Study Questions on a Designed Binder for Protein Archease

The target is protein archease, and the sequence shown may be one domain of it: MTYKYLEHEADVGILAIGKTLEEAFSEGAKAMFNVMVDIEGVGAKKEVGIKCKAKDIPALFVEWLNELINKRDVEEMFFSEFKVSVKKNEGYELTGKAIGEKINLDIHQVKTEVKAATYSGLKFEEKNKKYYLQCVLDI
The starting binder, which serves as the first baseline, is: QSVDEMEVEYEGDFLEIRNEGRRFIVSFADFDEDEEELLEIVRFMFPDFSDEEARELVRRILERRRRRQ

Predicted starting complex, target first:
């Protein structure tokens, strides 16, 4: 059986929604890691520090996600919990933590490789006491 | 309406919407959105939808949420 129509190239977009900016960033990270792996199977055992900065909130979201991908590769870890603090100066500075464990293919159900978070479909709104952040992932 | 061709599923606490081989994954910090909030989300995601299309997608999301165990 073959399943080949319409799938020459599949896009994966994520939309993260939180009552605070930091919650929305955390939800975006969870969505992205759940694309790569069944996130429910990733234990929260080891903490990795995250730092990044950008000129505006949408760009900071992309930098956040890409730094998490970098830490996934450097630390050889999947992450399932995220803590975020954002400080405004002339631009924005993020200090965060990603919590997870070493990748173990006997335990972790790997799904779709995520190569990068992109500026495609990048969108930010603050509306009705919620924060909305969206982008498209390069898979 | 093209909304009928969309697939709506929940995977754990993630809402997945599939359209023509594309996946959109929605993650909520607090999963208690009513119909108006879901309509706002759908309009954010699909700004070219008519009001009828947006409301229909919301109805399908609510239907899938009610079926969750």
């Amino acid at each position: 059986m073959t399943y080949k129509y319409l799938e020459h190239e599949a896009d994966v977009g994520i939309l993260a929604i939180g009552k605070t900016l930091e919650e929305a960033f955390s939800e975006g990270a969870k969505a992205m890691f759940n694309v790569m792996v069944d996130i429910e199977g990733v234990g929260a055992k080891k903490e990795v520090g995250i730092k990044c900065k950008a000129k505006d909130i949408p760009a900071l979201f992309v930098e956040w996600l890409n730094e998490l991908i970098n830490k996934r590769d450097v630390e050889e870890m999947f992450f399932s919990e995220f803590k975020v603090s954002v400080k405004k100066n002339e631009g924005y500075e993020l200090t965060g933590k990603a919590i997870g464990e070493k990748i173990n293919l006997d335990i972790h159900q790997v799904k779709t490789e995520v190569k990068a978070a992109t500026y495609s479909g990048l969108k930010f709104e603050e509306k009705n006491k919620k924060y909305y952040l969206q982008c498209v992932l390069d898979i | 309406q093209s909304v009928d061709e969309m697939e709506v599923e929940y995977e754990g606490d993630f809402l997945e919407i599939r359209n023509e081989g594309r996946r959109f994954i929605v993650s909520f910090a607090d999963f208690d959105e009513d119909e108006e909030e879901l309509l706002e989300i759908v309009r954010f995601m699909f700004p070219d939808f008519s009001d009828e299309e947006a409301r229909e997608l919301v109805r399908r999301i609510l239907e899938r949420r009610r079926r969750r165990q």
Every structure and every outcome described here comes from computation; none has been measured in a laboratory.

Does the design with F14Y and S27R show enhanced predicted affinity over the baseline? No, it is diminished, and by a wide margin. Both residues sit on binder strands, F14 on strand 2 and S27 on strand 3. F14 lies against the target's K30, A31, N34 and I39; Y14 keeps all four and adds a hydrogen bond to the backbone of K30. S27 hydrogen-bonds to the target's E27, and R27 replaces that with a salt bridge, but it also brings its positive charge close to the target's K30. Elsewhere, binder E11 loses its salt bridge with K111. Crowding of like charges around K30 may be part of the cost, though the pair cannot be separated. The baseline stays as it was.

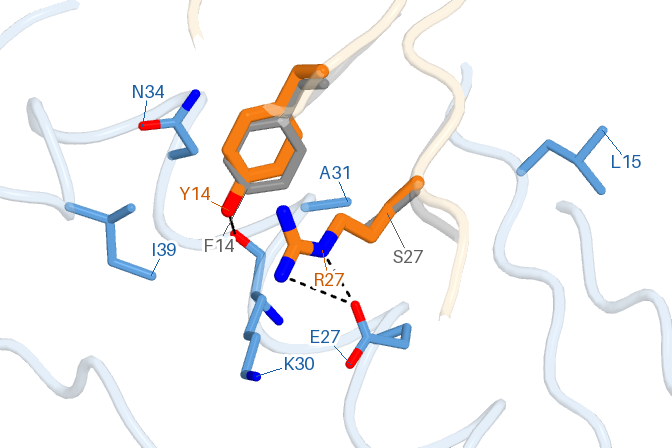
Close-up of S27R and F14Y, with the old side chains in gray, the new ones in orange and the target's L15, E27, K30, A31, N34 and I39 in blue. The close-ups each come from a single predicted structure, whose polar contacts are dashed; the description keeps to bonds found in a majority of the models.

Do F24M and V26N together reduce the binder's predicted affinity for the target? Yes, they reduce it greatly. Both positions are on strand 3. Residue 24 only grazes the target's G13, as phenylalanine or as methionine. V26 rests its greasy side chain on the target's L15, while N26 hardly reaches it. Binder S27 also loses a backbone hydrogen bond with I17. A likely reason is that a polar amide is a poor partner for L15. The baseline is unchanged.

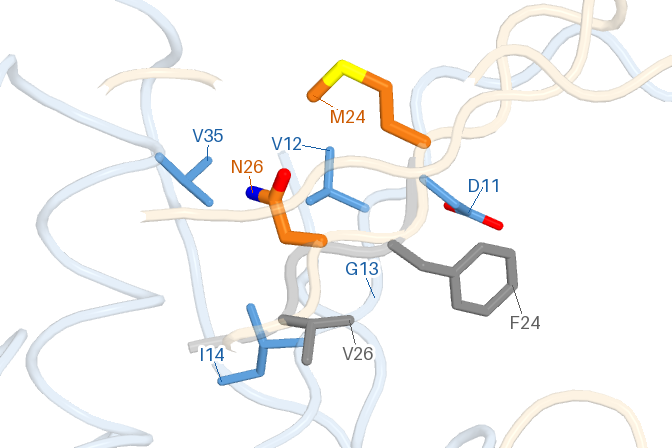
Close-up of V26N and F24M, with the old binder laid onto the new pose and the target's D11, V12, G13, I14 and V35 drawn.

With R23K and I25V, is predicted binding to the target tightened or loosened? Seemingly neither. These strand 3 residues pair with the target through their backbones. R23 bonds this way with D11 and G13 and lies on V12; K23 keeps G13 and V12, loses the bond with D11 and gains contact with E9. V25 keeps both of isoleucine's backbone bonds, with G13 and L15. Both substitutions are conservative, one keeping the positive charge and the other the greasy character, which probably explains the small effect. Neither is carried forward.

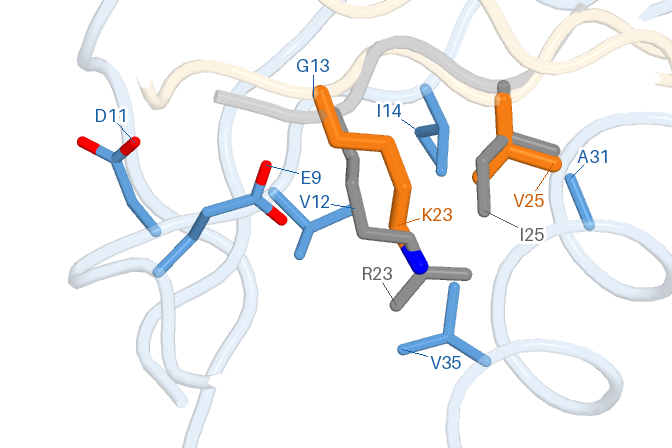
Close-up of I25V and R23K, with the target's E9, D11, V12, G13, I14, A31 and V35 drawn.

Good or bad for predicted binding: R23K with F31L? Neither good nor bad. K23 again stays on the target's V12 and keeps the backbone bond with G13, but not the one with D11. Position 31, in a loop, has no lasting contact with the target before or after the change. Binder F24 now rests on G13. With the charge kept at 23 and nothing touched at 31, a level result is unsurprising. The baseline remains the starting design.

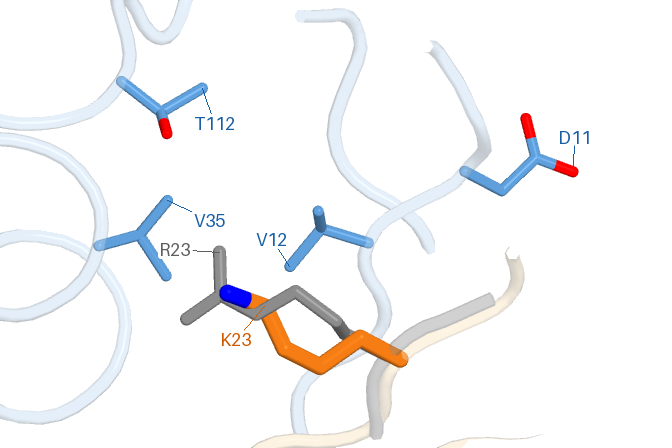
Close-up of R23K, with the target's D11, V12, V35 and T112 drawn.

I would be grateful to learn whether the design with V26F and A29N is expected to keep, gain or lose binding to the target. It is likely to lose binding, and heavily. On strand 3, F26 still lies on the target's L15, as V26 does. In the loop that follows, A29 makes a backbone hydrogen bond with I17 and sits against E23 and E27; N29 has only a hydrogen bond to E23. Binder S27 loses its own backbone bond with I17 as well. The weakened backbone pairing around I17 may matter, but the bulkier F26 could also be to blame. Neither substitution is kept.

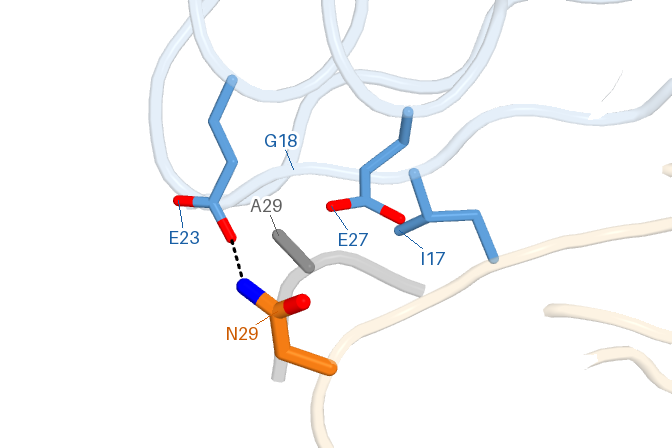
Close-up of A29N, with the target's I17, G18, E23 and E27 drawn.

Does the design with E11A and F24N show enhanced predicted affinity over the baseline? No, it is comparable. E11, on strand 1, has a hydrogen bond to the target's N34 and a salt bridge with K111; A11 has no lasting contact at all. On strand 3, N24 merely skims G13, just as F24 does. The model appears to put little value on E11's polar contacts, perhaps because such charged pairs are often exposed to water. The baseline does not change.

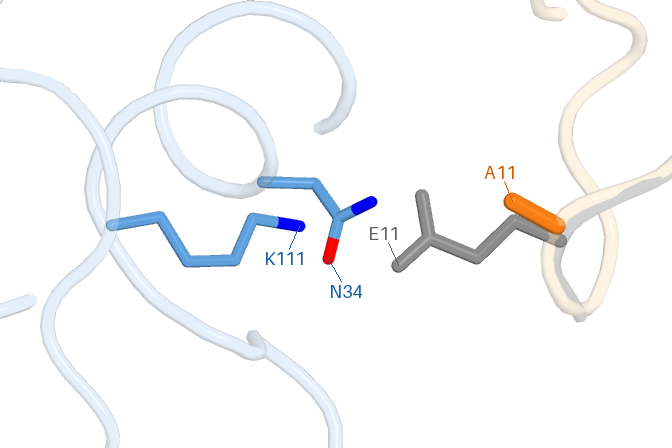
Close-up of E11A, with the target's N34 and K111 drawn.

Do F14W and S27K together reduce the binder's predicted affinity for the target? Yes, they reduce it, by a clear amount. W14 stays on the target's K30, A31 and N34 but loses I39. The change at 27 is more disruptive: S27 has backbone bonds with L15 and I17 and a hydrogen bond to E27, whereas K27 just brushes L15 and E27. Nearby, binder F28 loses I17 and A29 loses E27, while R23 gains a hydrogen bond to T112. Losing the polar and backbone bonds at 27 is a plausible cause, but W14 cannot be cleared. The baseline stands.

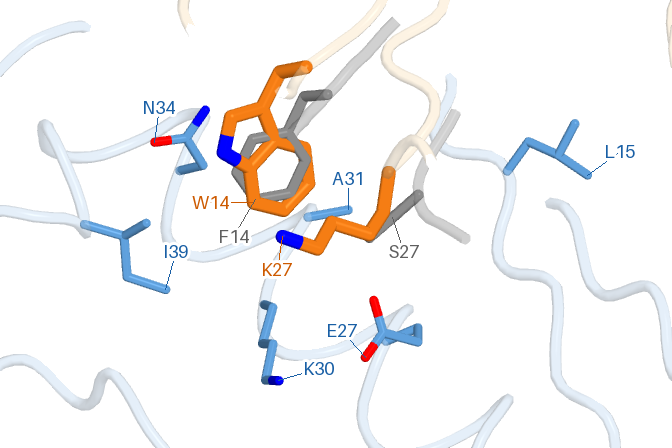
Close-up of F14W and S27K, with the target's L15, E27, K30, A31, N34 and I39 drawn.

With F24S and S27L, is predicted binding to the target tightened or loosened? Loosened, by the look of it, and plainly so. S24 gains a backbone hydrogen bond with the target's G13. L27 covers L15 and I17 but gives up its backbone bonds with them, along with every contact with E27. The loop residues F28 and A29 lose their contacts with I17 and E27. Leucine cannot hydrogen-bond to the charged E27 through its side chain, which may explain part of the drop. Both substitutions are set aside.

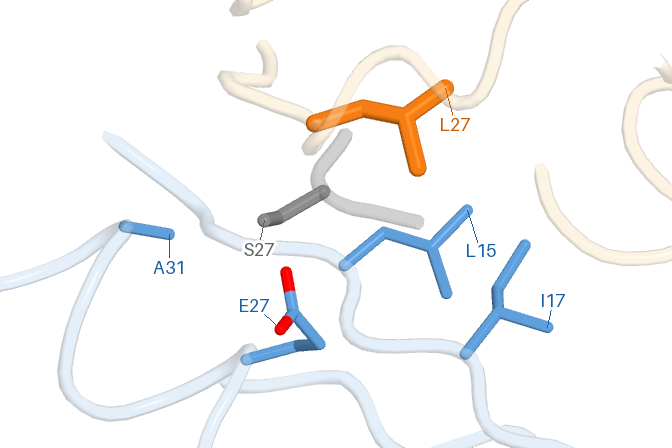
Close-up of S27L, with the target's L15, I17, E27 and A31 drawn.

Good or bad for predicted binding: R23V with I41W? Bad, by a clear amount. V23 keeps both backbone bonds, with the target's D11 and G13, but swaps V12 for E9. On helix 1, I41 sits on I17, and W41 keeps that contact while adding L15 and Y132. More contact does not bring a better prediction here. One possibility is the lost positive charge at 23, close to the acidic E9 and D11, since lysine at 23 is tolerated. The wide W41 remains a suspect too. The baseline is untouched.

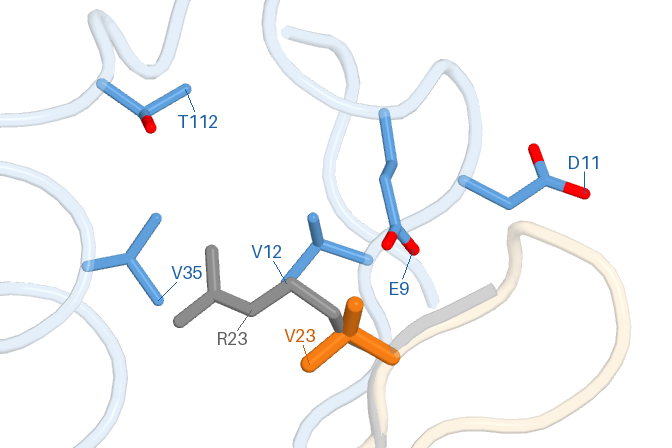
Close-up of R23V, with the target's E9, D11, V12, V35 and T112 drawn.

I would be grateful to learn whether the design with E11K and M45F is expected to keep, gain or lose binding to the target. It is likely to lose binding, by a wide margin. E11 pairs with the target's N34 and K111, and K11 holds neither. On helix 1, M45 lies on L15; F45 keeps that and adds Q134. Since removing the charge at 11 appears harmless in the E11A design, reversing it beside the positive K111 is a reasonable suspect, though M45F is not excluded. Neither change is carried forward.

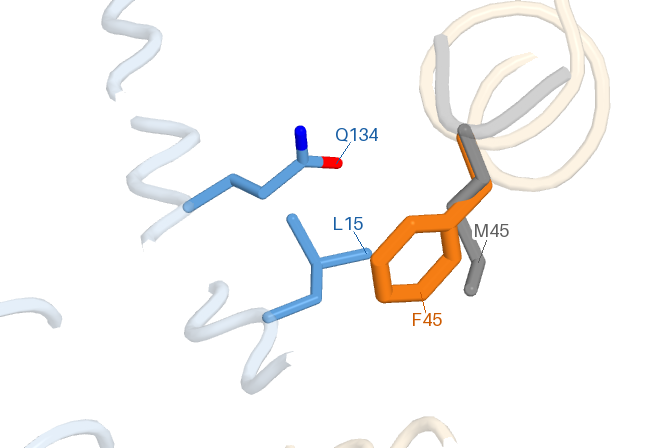
Close-up of M45F, with the target's L15 and Q134 drawn.

Does the design with E11V and F14Y show enhanced predicted affinity over the baseline? No, it is clearly diminished. V11 has no lasting contact, losing the target's N34 and K111 as A11 did. Y14 now touches only N34, without K30, A31 or I39. The shrunken contact at 14 is the more visible loss, and tyrosine's polar hydroxyl may fit this partly greasy patch less well than phenylalanine. The two effects are still not separated. The baseline remains the starting design.

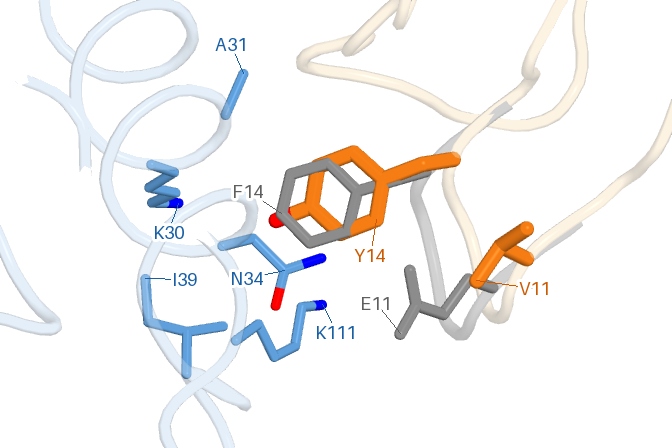
Close-up of F14Y and E11V, with the target's K30, A31, N34, I39 and K111 drawn.

Do I25V and S27T together reduce the binder's predicted affinity for the target? Yes, they reduce it, by a clear amount. V25 keeps its backbone bonds with the target's G13 and L15. T27 keeps everything serine has, including the hydrogen bond to E27, and also touches A16. The one listed loss is binder R23's backbone bond with D11, which also disappears in designs that hold level. The contacts therefore do not explain this result. The baseline does not move.

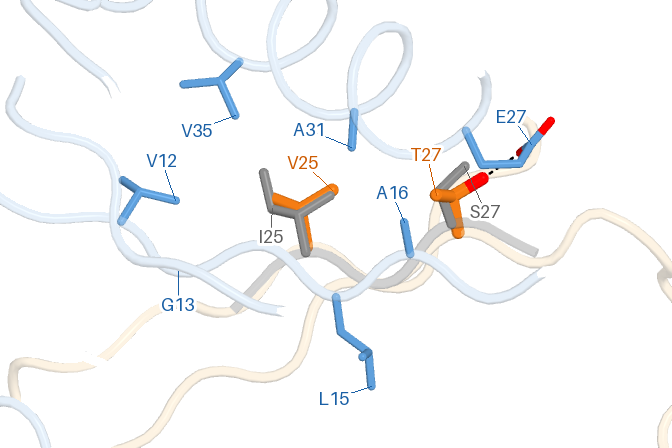
Close-up of S27T and I25V, with the target's V12, G13, L15, A16, E27, A31 and V35 drawn.

With F24W and F31L, is predicted binding to the target tightened or loosened? Tightened, by the look of it, and clearly. F24 hardly meets the target's G13, while W24 lies across G13, I14 and Q134. Residue 31 has no lasting contact in either form, and binder I25 gains A31 of the target. The larger aromatic surface at 24 is the likelier source of the gain, but no design tests it alone. Both substitutions are carried forward, so the baseline now has W24 and L31.

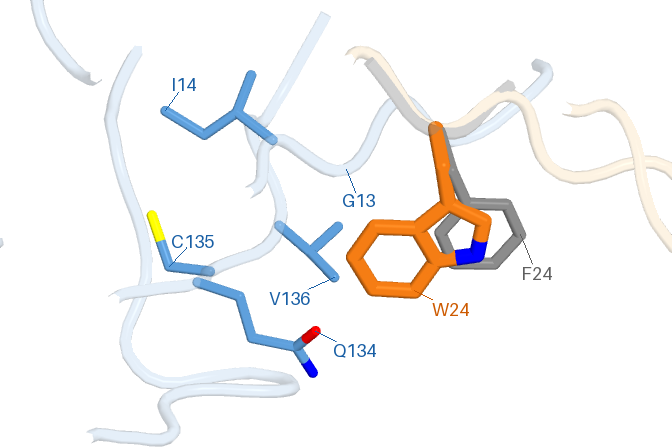
Close-up of F24W, with the target's G13, I14, Q134, C135 and V136 drawn.

Good or bad for predicted binding: S27T with F28T? Good, by a clear amount. T27 keeps its contact with the target's E27 and its backbone bond with L15, adds A16, and makes a side-chain hydrogen bond to the backbone of I17. It no longer hydrogen-bonds to E27. In the loop, F28 sits on I17 and T28 touches nothing lasting. Binder E40 gains a salt bridge with K130, although A29 loses its backbone bond with I17. Threonine offers both a hydroxyl and a small greasy group, which may suit this mixed spot. Because S27T also appears in a losing design, the credit belongs to the pair. The baseline now carries W24, T27, T28 and L31.

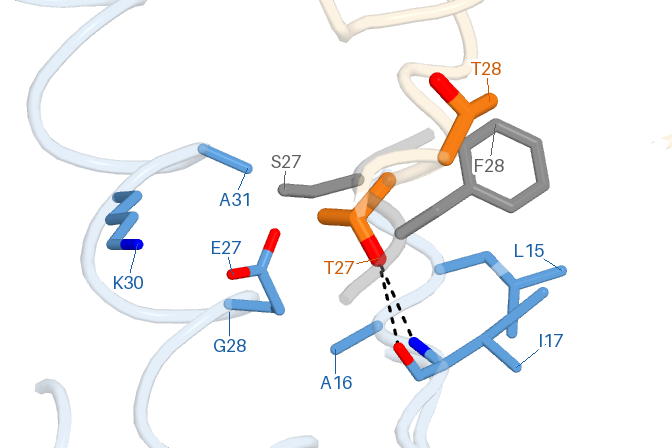
Close-up of S27T and F28T, with the target's L15, A16, I17, E27, G28, K30 and A31 drawn.

I would be grateful to learn whether the design with E20G and I25N is expected to keep, gain or lose binding to the target. It is likely to lose binding, by a wide margin. Position 20, in a loop, has no lasting contact before or after. I25 rests on the target's V12; N25 leaves it for V35 and a hydrogen bond to the backbone of A31, keeping its backbone bonds with G13 and L15. Binder E11 loses N34, and E40 loses its packing against Y132. A polar amide in place of a greasy side chain is the probable trouble. The baseline is kept.

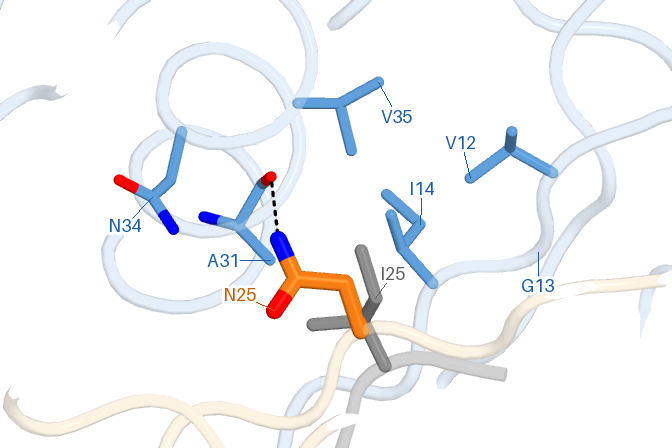
Close-up of I25N, with the target's V12, G13, I14, A31, N34 and V35 drawn.

Does the design with I25V and D30G show enhanced predicted affinity over the baseline? No, it is comparable. V25 keeps both backbone bonds, with the target's G13 and L15, but no longer reaches V12. In the loop, D30 lies on G18 with its negative charge near that of E23; G30 removes that charge and makes a backbone hydrogen bond to K19. Valine stays greasy, and the lost charge was poorly placed, so a level result is reasonable. Neither substitution is adopted.

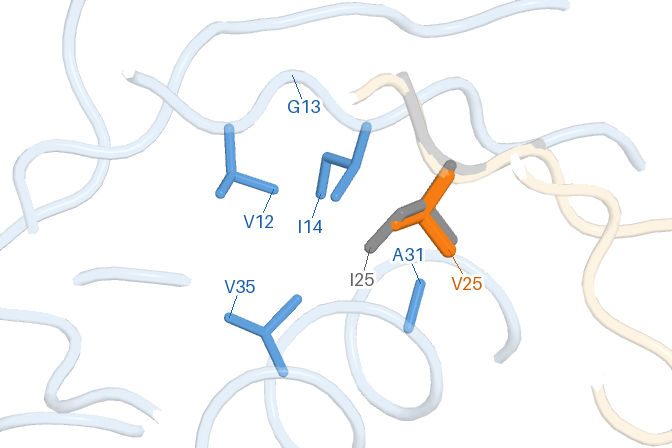
Close-up of I25V, with the target's V12, G13, I14, A31 and V35 drawn.

Do L31I and I41Y together reduce the binder's predicted affinity for the target? Yes, they reduce it greatly. In the current baseline, L31 and I41 both rest on the target's I17. I31 scarcely reaches it, and Y41 leaves it for Y132 and a hydrogen bond to K130. Binder E40 loses its salt bridge with K130, and E11 loses N34. Losing greasy cover over I17 is a likely cause, with the blame shared between the two positions. The baseline holds.

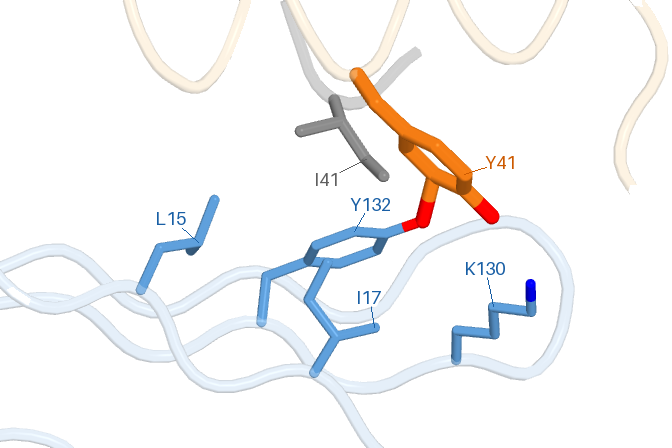
Close-up of I41Y, with the target's L15, I17, K130 and Y132 drawn.

With T27I and L31N, is predicted binding to the target tightened or loosened? Loosened, by the look of it, and clearly. I27 keeps the target's A16 and E27, adds K30, and has backbone bonds with L15 and I17, but it lacks the hydroxyl that bonds to the backbone of I17. N31 loses I17 altogether. Some neighbors gain contacts, including binder T28 on I17. The missing hydroxyl and the polar N31 are both plausible causes, and they cannot be told apart. Neither is carried forward.

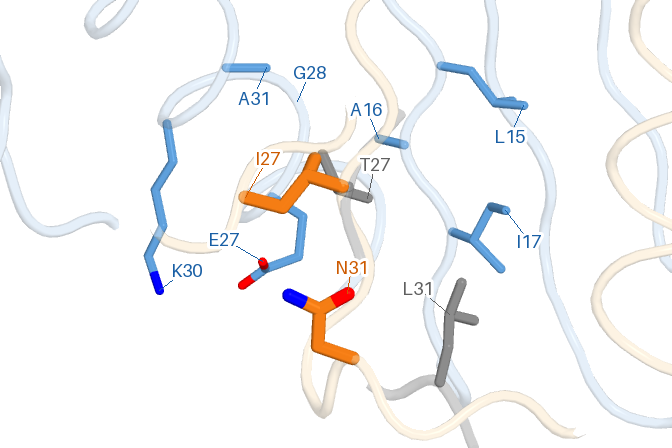
Close-up of T27I and L31N, with the target's L15, A16, I17, E27, G28, K30 and A31 drawn.

Which design is predicted to be best overall? It is the one carrying F24W, S27T, F28T and F31L, computed to be clearly better than the start, with a confidently modelled interface: QSVDEMEVEYEGDFLEIRNEGRRWIVTTADLDEDEEELLEIVRFMFPDFSDEEARELVRRILERRRRRQ

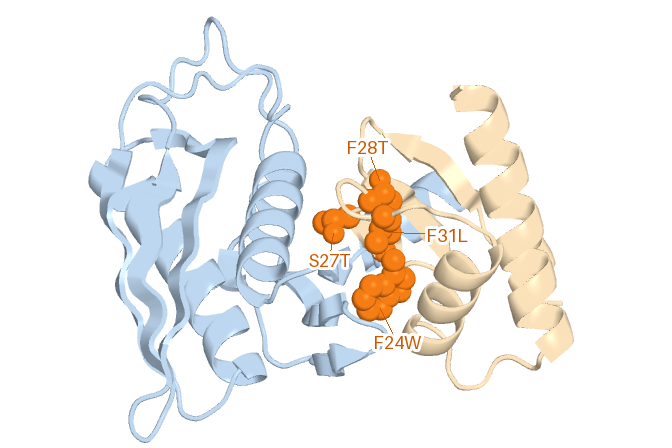
The whole final complex, with the target in pale blue, the binder in pale orange and the side chains that differ from the start as orange spheres.

What, then, does this target want from a binder? The predictions favor a binder strand 3 that pairs by backbone with the target strand running from D11 to I17. Along it, position 23 tolerates lysine in place of arginine, while valine appears only in a losing design. Position 24 seems to reward a broad aromatic, although asparagine there does no visible harm to the original binder. Positions 25 and 26 call for greasy side chains: valine is usually accepted at 25, and asparagine accompanies a large loss at each. Position 27 favors a small side chain with a hydroxyl; arginine, lysine, leucine and isoleucine all occur in losing designs, and threonine's own record is mixed.

On strand 2, phenylalanine at 14 is the safest choice, since tyrosine and tryptophan appear only in designs that lose. On helix 1, isoleucine at 41 covers the target's I17 better than tyrosine, and tryptophan does not help either. Also on that helix, F44 reaches L15, K123, E125, Y132 and Q134, while E37 and E40 offer negative charge to K130; none of these three is tested by substitution. E11 looks dispensable, but a positive charge there, facing K111, is best avoided. In the loop, leucine at 31 is a sound choice next to I17. Most substitutions were tried in pairs, so these are leanings of the predictions rather than settled rules.